# Nanobody swaps against a CsbD family protein

Target, a CsbD family protein from Hyphomicrobiales (possibly one domain of it): MDWNRVEGNWKQIKGKVKEQWGRLTDDDLDVIAGKRDQLEGKIQDRYGLEKDRVRTEIDEWYKRQGW

Starting nanobody, numbered sequentially along the chain: QVQLQESGGGLVQAGGSLRLSCAASGSISGFYTAGWYRQAPGKEREFVAGITSSGRTDYADSVKGRFTISRDNAKNTVYLQMNSLKPEDTAVYYCAVERGFDTTDGAFLEKYMQYWGQGTQVTVSS

Folding the sequences together gives this model.
């Protein structure tokens, strides 16, 4: 996984993030700004998931994108 | 883009059974939470039953023991088996889905559902 690619392309990628985690608001996406730890925190807040579970879900989502 | 199509509704006498289906198409996989909701005329839409991507289920108290939700991930289809139907079950039944794995917080809340079907009418006569 190369999360630097997500961070560097956040403008193009954030729509896919919101599609996957629809509870994230536009303000949440602005705060995240492509940072993995921020995405983890916002998903945890909106979904009430434990951190290890959030990390697993992000990893599975990343794999499905084919990057 | 996800599209949901309900089927299986109809007219049935009290004590009878119906099986509703919700077929999902478009860019969706088996990684979603699904729910059935119903709305009777003049009433608010209410939760009936839900099933997470891992198969965890929940039911409204009014349908526990009579309704069973299930899913077939190969067909991207969710089912609602409705037994021992009562006139009070008369409503338009909607299916809805939210993307994501099992979540413990707000799993079946209507406000989090991303895609909705058009509804299928269930009428239970006395």
């Amino acid at each position: 996984m190369d999360w630097n690619r997500v961070e560097g392309n956040w403008k193009q990628i954030k729509g896919k993030v919101k599609e996957q985690w629809g509870r994230l608001t536009d303000d949440d996406l602005d705060v995240i700004a492509g940072k993995r730890d921020q995405l983890e925190g916002k998903i945890q807040d909106r979904y009430g998931l434990e951190k290890d579970r959030v990390r697993t879900e992000i990893d599975e989502w990343y794999k499905r994108q084919g990057w | 883009q996800v599209q949901l199509q309900e089927s299986g509704g109809g007219l049935v006498q009290a004590g009878g059974s119906l099986r509703l289906s919700c077929a999902a198409s478009g860019s969706i996989s088996g990684f979603y939470t699904a729910g059935w909701y119903r709305q009777a005329p003049g009433k608010e839409r209410e939760f009936v039953a839900g099933i997470t991507s891992s198969g965890r289920t929940d039911y409204a108290d009014s349908v526990k023991g009579r309704f069973t939700i299930s899913r077939d991930n190969a067909k991207n289809t969710v089912y609602l088996q409705m037994n021992s139907l009562k006139p009070e079950d008369t409503a338009v039944y909607y299916c809805a889905v939210e993307r994501g794995f099992d979540t413990t917080d707000g799993a079946f809340l209507e406000k989090y559902m991303q895609y909705w079907g058009q509804g299928t009418q269930v009428t239970v006569s006395s």

All structures and outcomes below are model predictions, untested by experiment.

## 1. E98M

E98M was predicted to disfavor complex formation, so the starting design remained the current lead. The swap replaced a CDR3 carboxylate with a neutral, hydrophobic side chain. Neither design could be placed reliably on the target, leaving no contacts to explain the decline.

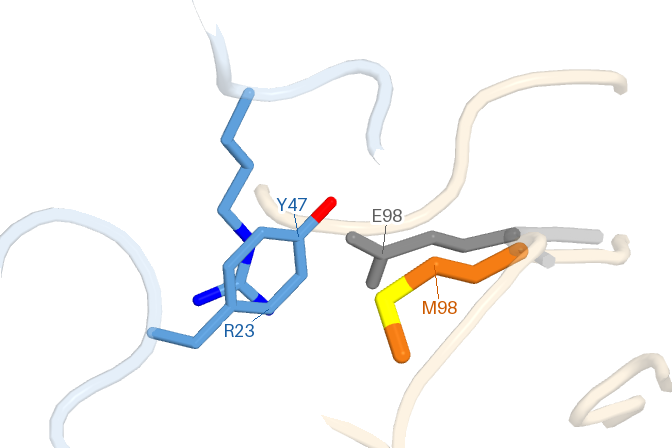
E98M near target R23 and Y47, with the old side chain gray, the new one orange and target residues blue. These views use one predicted model apiece and draw its polar contacts as dashes; the description keeps to bonds found in a majority of the models.

## 2. D105N

With D105N in place, the binder was expected to bind about the same, and the swap was dropped. This CDR3 mutant did adopt a defined pose, in which N105 lay against target Y47 and its backbone hydrogen-bonded to target R23.

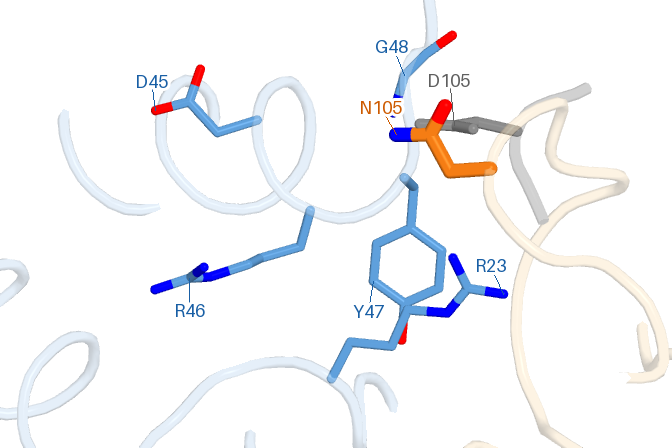
D105N beside target R23, Y47 and G48.

## 3. F101P+D102E+D105Q

Introduced into CDR3, F101P+D102E+D105Q improved predicted affinity, and this mutant became the current lead. Unlike the start, it had a settled pose. P101 nestled against target W21, Y47, L49 and E57, while E102 grazed target L49 and R53. Q105 met target Y47 and G48, and its backbone hydrogen-bonded to target R23. Proline may have stiffened the loop against a largely hydrophobic patch, though no swap was isolated.

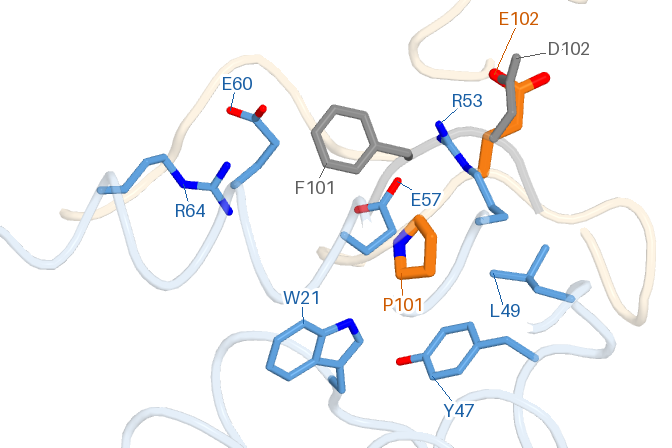
F101P and D102E among target W21, Y47, L49, R53 and E57.

## 4. T103V

Predicted binding stayed put with T103V, which was not kept. In CDR3, threonine had touched target Y47 and hydrogen-bonded to its backbone. Valine, lacking the hydroxyl, simply rested against target Y47 and R23. Binder R99 gained a salt bridge to target E19 while binder Q105 lost its bond to target R23, so gains and losses may have cancelled.

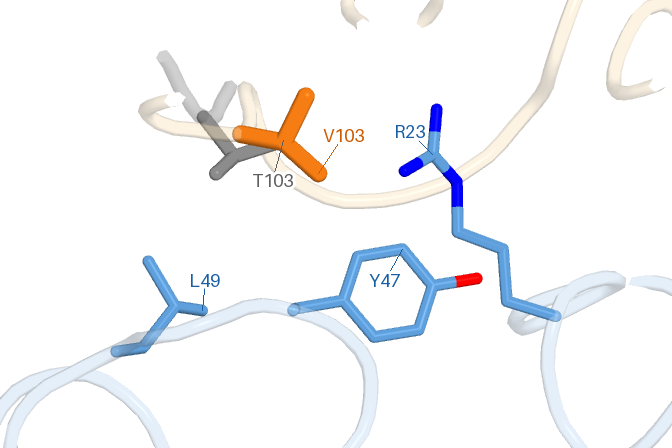
T103V beside target R23, Y47 and L49.

## 5. R99D+P101K+Y112M

R99D+P101K+Y112M was predicted to disfavor complex formation strongly and was discarded. In the current lead's CDR3, R99 hydrogen-bonded to target Q20, P101 occupied the hydrophobic patch and Y112 leaned on target R23. The mutant had no dependable pose. Reversing one charge, placing another on the patch or removing the aromatic ring could each have contributed.

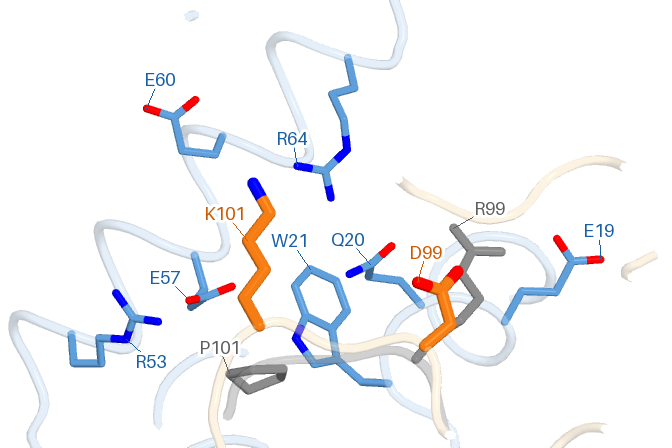
P101K and R99D laid onto the earlier design's pose, near target E19, Q20 and W21.

## 6. Y112R

With Y112R alone, the binder was expected to bind far worse, and tyrosine stayed. Its ring had rested against target R23, whereas the arginine mutant could not be placed reliably. An aromatic face suits an arginine partner, while a second positive charge probably repelled it.

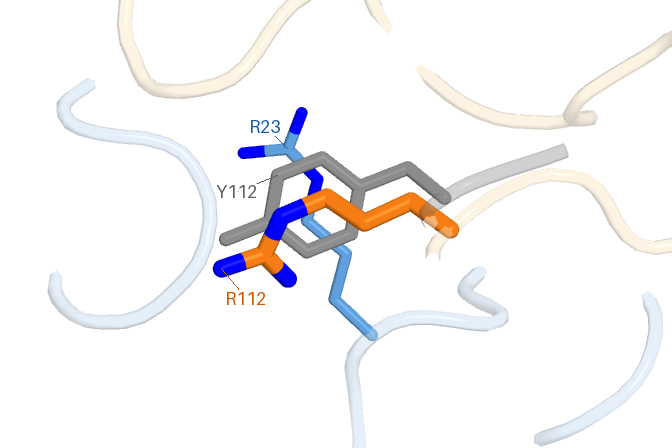
Y112R next to target R23.

## 7. R99L+P101R+Y112V

Introducing R99L+P101R+Y112V severely compromised predicted affinity, leaving the current lead unchanged. No credible pose emerged. Leucine could not reproduce the side-chain hydrogen bonding of binder R99, arginine was presumably a poor match for the hydrophobic patch, and valine offered target R23 no ring. Their separate costs remained unknown.

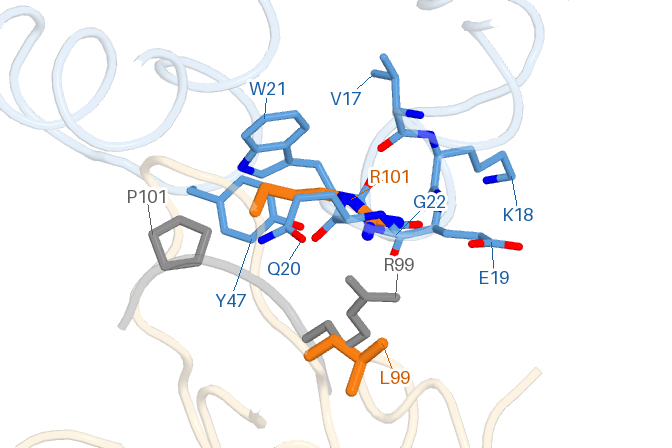
P101R and R99L laid onto the earlier design's pose, near target E19, Q20, W21 and Y47.

## 8. F31W+Q105W+Y112D

Modelled binding went down with F31W+Q105W+Y112D, and the mutant was set aside. Previously, F31 in CDR1 had touched target R64, and binder Q105 and Y112 had both engaged target R23. The new pose was uncertain. The tryptophans may have been too bulky, or aspartate a poor substitute for the ring despite its complementary charge.

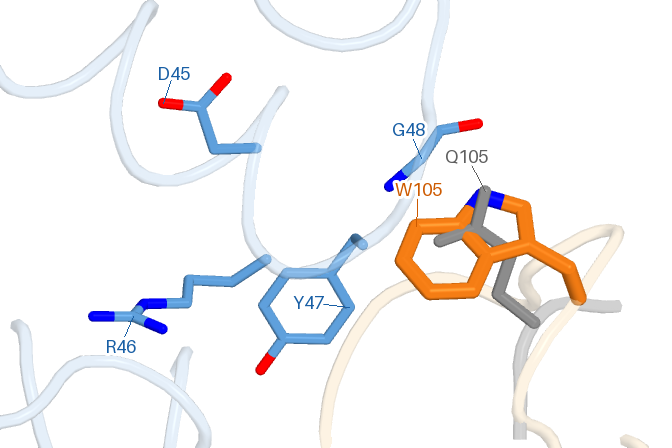
Q105W beside target D45, R46, Y47 and G48.

## 9. E98D+R99S+P101I

E98D+R99S+P101I was predicted to hinder complex formation greatly and was not retained. Binder E98 had formed a salt bridge with target R23, which the shorter aspartate might struggle to reach. Serine likewise lacked arginine's reach toward target Q20, and isoleucine removed proline's backbone constraint. Without a trustworthy mutant pose, these explanations remained inferences.

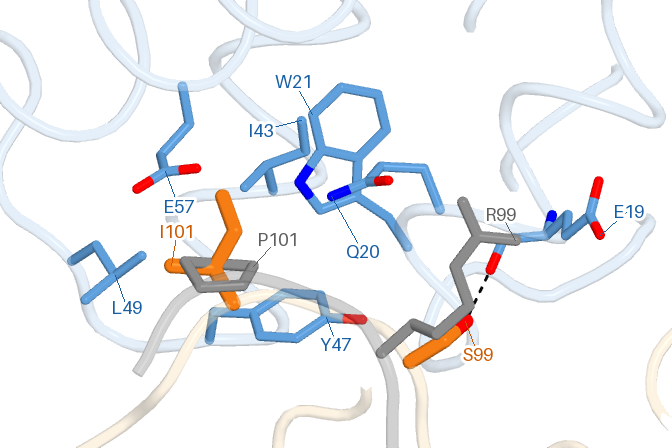
P101I and R99S near target E19, Q20, W21, Y47 and L49.

## 10. I28T+S29F+E102D

Carrying I28T+S29F+E102D, the binder was predicted to bind better and became the current lead. CDR1 positions 28 and 29 made no lasting target contact before or after. Position 102, back to its original aspartate, traded glancing contacts for a hydrogen bond from its backbone to target R53, and binder R99 settled against target Q20. A better-seated CDR3 may explain the gain, though indirect CDR1 effects remained possible.

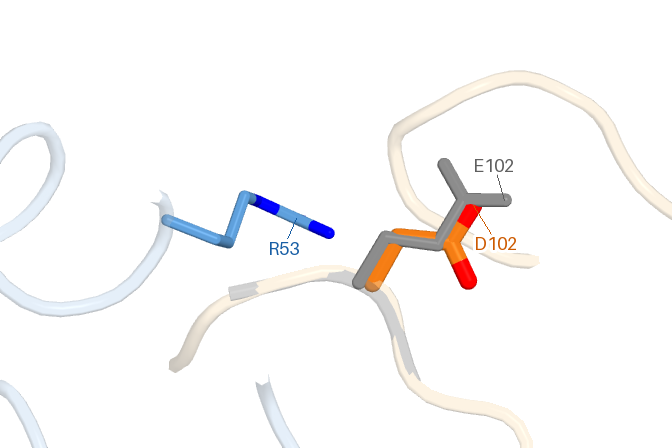
E102D next to target R53.

## 11. F31I+Y32N+T103V

Introduced together, F31I+Y32N+T103V improved computed affinity, and all three were carried forward. In CDR1, position 31 gave up target R64 and F29 took over that contact, while position 32 stayed unengaged. V103 lost threonine's hydrogen bond but lay against target Y47 and L49, and binder Q105 slipped off target G48. Since T103V alone had been neutral, the benefit probably depended on the CDR1 swaps or the changed background.

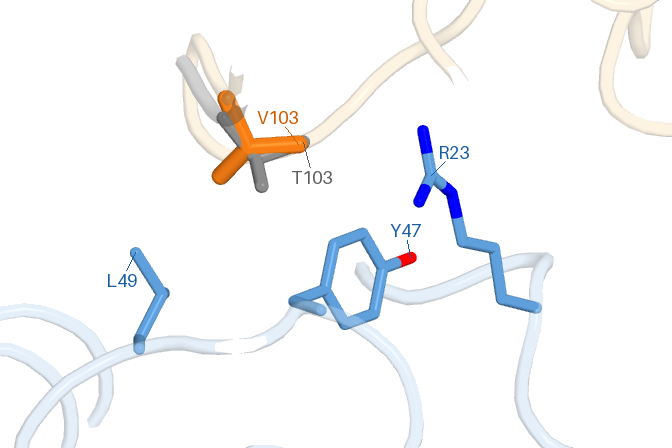
T103V with target R23, Y47 and L49.

## 12. E98Q+R99G+P101A

Predicted binding fell steeply with E98Q+R99G+P101A, so the current lead stood. Binder E98 and R99 had formed salt bridges with target R23 and E19, respectively, and binder P101 had contacted target Y47, L49 and E57. The mutant lacked a settled pose, perhaps because both charges were gone and glycine and alanine loosened the loop.

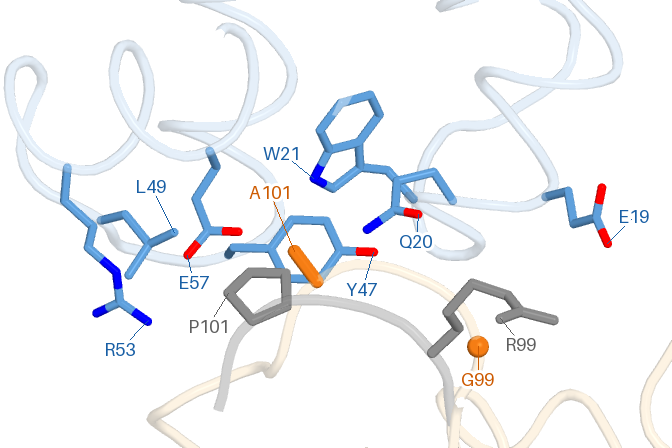
P101A and R99G laid onto the earlier design's pose, near target E19, Q20, Y47 and L49.

## 13. F29Y+R99M+G100S

F29Y+R99M+G100S was computed to disfavor complex formation by a wide margin and was rejected. Binder F29 had rested on target R64, and binder G100 had just brushed target Q20. The mutant could not be positioned with confidence. Methionine's inability to form a salt bridge with target E19 was one candidate cause, alongside crowding from the two added hydroxyls.

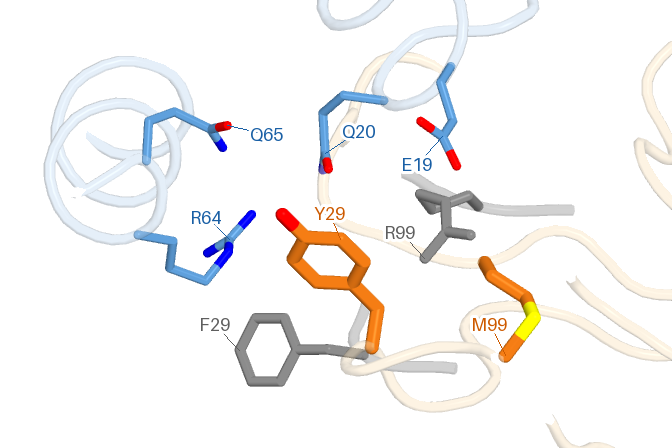
F29Y and R99M laid onto the earlier design's pose, near target E19, Q20, R64 and Q65.

## 14. Y112S

With Y112S in place, the binder was predicted to bind far worse, and the swap was dropped. Serine still touched target R23, and binder Q114 gained contact with target G22, but binder Q105 lost its backbone bond to target R23. Together with Y112R, this suggested that the position needed tyrosine's broad ring, and that contact alone was insufficient.

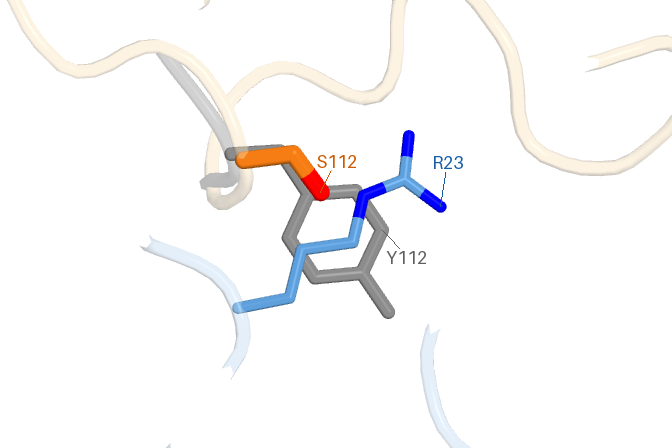
Y112S next to target R23.

## 15. Q105G+G106E+Y115K

Introduced into CDR3, Q105G+G106E+Y115K compromised predicted affinity and was not kept. Position 105 disengaged, and its backbone hydrogen bond to target R23 passed to position 106, previously a marginal contact. Position 115 lost its faint touch on target E19, and binder V103 left target L49. The relocated bond apparently did not make up for the losses.

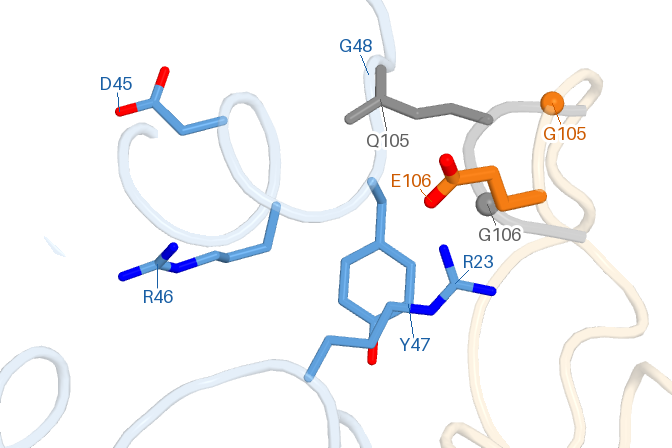
Q105G and G106E beside target R23, D45, R46, Y47 and G48.

## 16. L109R

Predicted binding went up with L109R, which joined the current lead. Neither side chain at this CDR3 position contacted the target consistently. Binder Q105 regained target G48, while binder P101 lost target E57. These shifts did not clearly explain the gain, though arginine may suit an exposed position better than leucine.

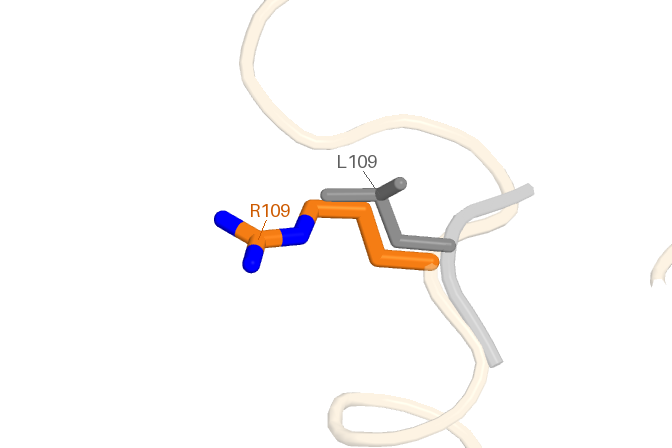
L109R, with no target residue close enough to be drawn.

## 17. P101F+D102A+Q105D

P101F+D102A+Q105D was predicted to disfavor complex formation heavily and was discarded. P101 had sat on target Y47 and L49, and D102 had grazed target R53. Q105 had hydrogen-bonded to target R23 and the backbone of target D45 and R46. With the starting residues restored at 101 and 105, the pose again became uncertain. Phenylalanine may have fitted poorly, and aspartate lacked glutamine's reach and side-chain hydrogen-bond donor.

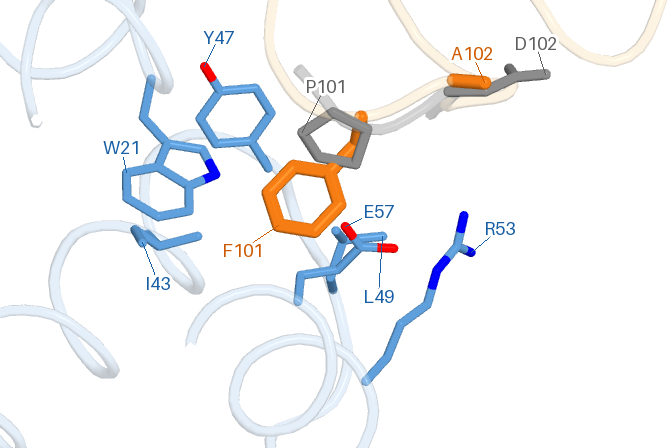
P101F and D102A among target W21, Y47, L49 and R53.

## What the predictions favor

Mutant 16 was best overall, carrying I28T+S29F+F31I+Y32N+F101P+T103V+D105Q+L109R. It was predicted to bind far better than the start, with moderate confidence in its interface.

Final sequence: QVQLQESGGGLVQAGGSLRLSCAASGSTFGINTAGWYRQAPGKEREFVAGITSSGRTDYADSVKGRFTISRDNAKNTVYLQMNSLKPEDTAVYYCAVERGPDVTQGAFREKYMQYWGQGTQVTVSS

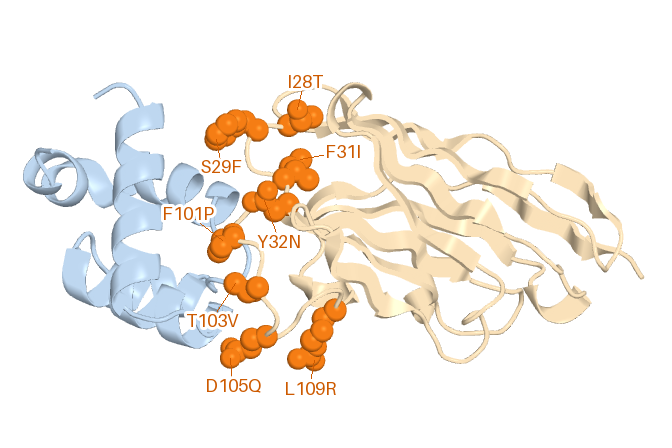
The whole final complex, with the target pale blue, the binder pale orange and side chains that differ from the start as orange spheres.

The predictions favor a CDR3 that engages two target loops. Around target R23, they favor an acidic E98 for the salt bridge and an aromatic Y112, the preference best supported by single swaps. On the adjoining target helix, a basic binder R99 pairs with E19 and lies against Q20, while binder Q114 hydrogen-bonds to the E19 backbone.

At the target's Y47–L49 loop, they favor compact, nonpolar P101 and V103, plus a neutral amide at Q105 that can reach the backbone of target D45 and R46. In CDR1, aromatic F29 adds a contact with target R64. These preferences rest mostly on combined swaps and are less certain individually, whereas R109 helped on its own, from outside the interface.

The predictions argue against shrinking binder Y112 or making it positive, removing the charges at binder 98 and 99, and putting bulky or charged side chains at binder 101.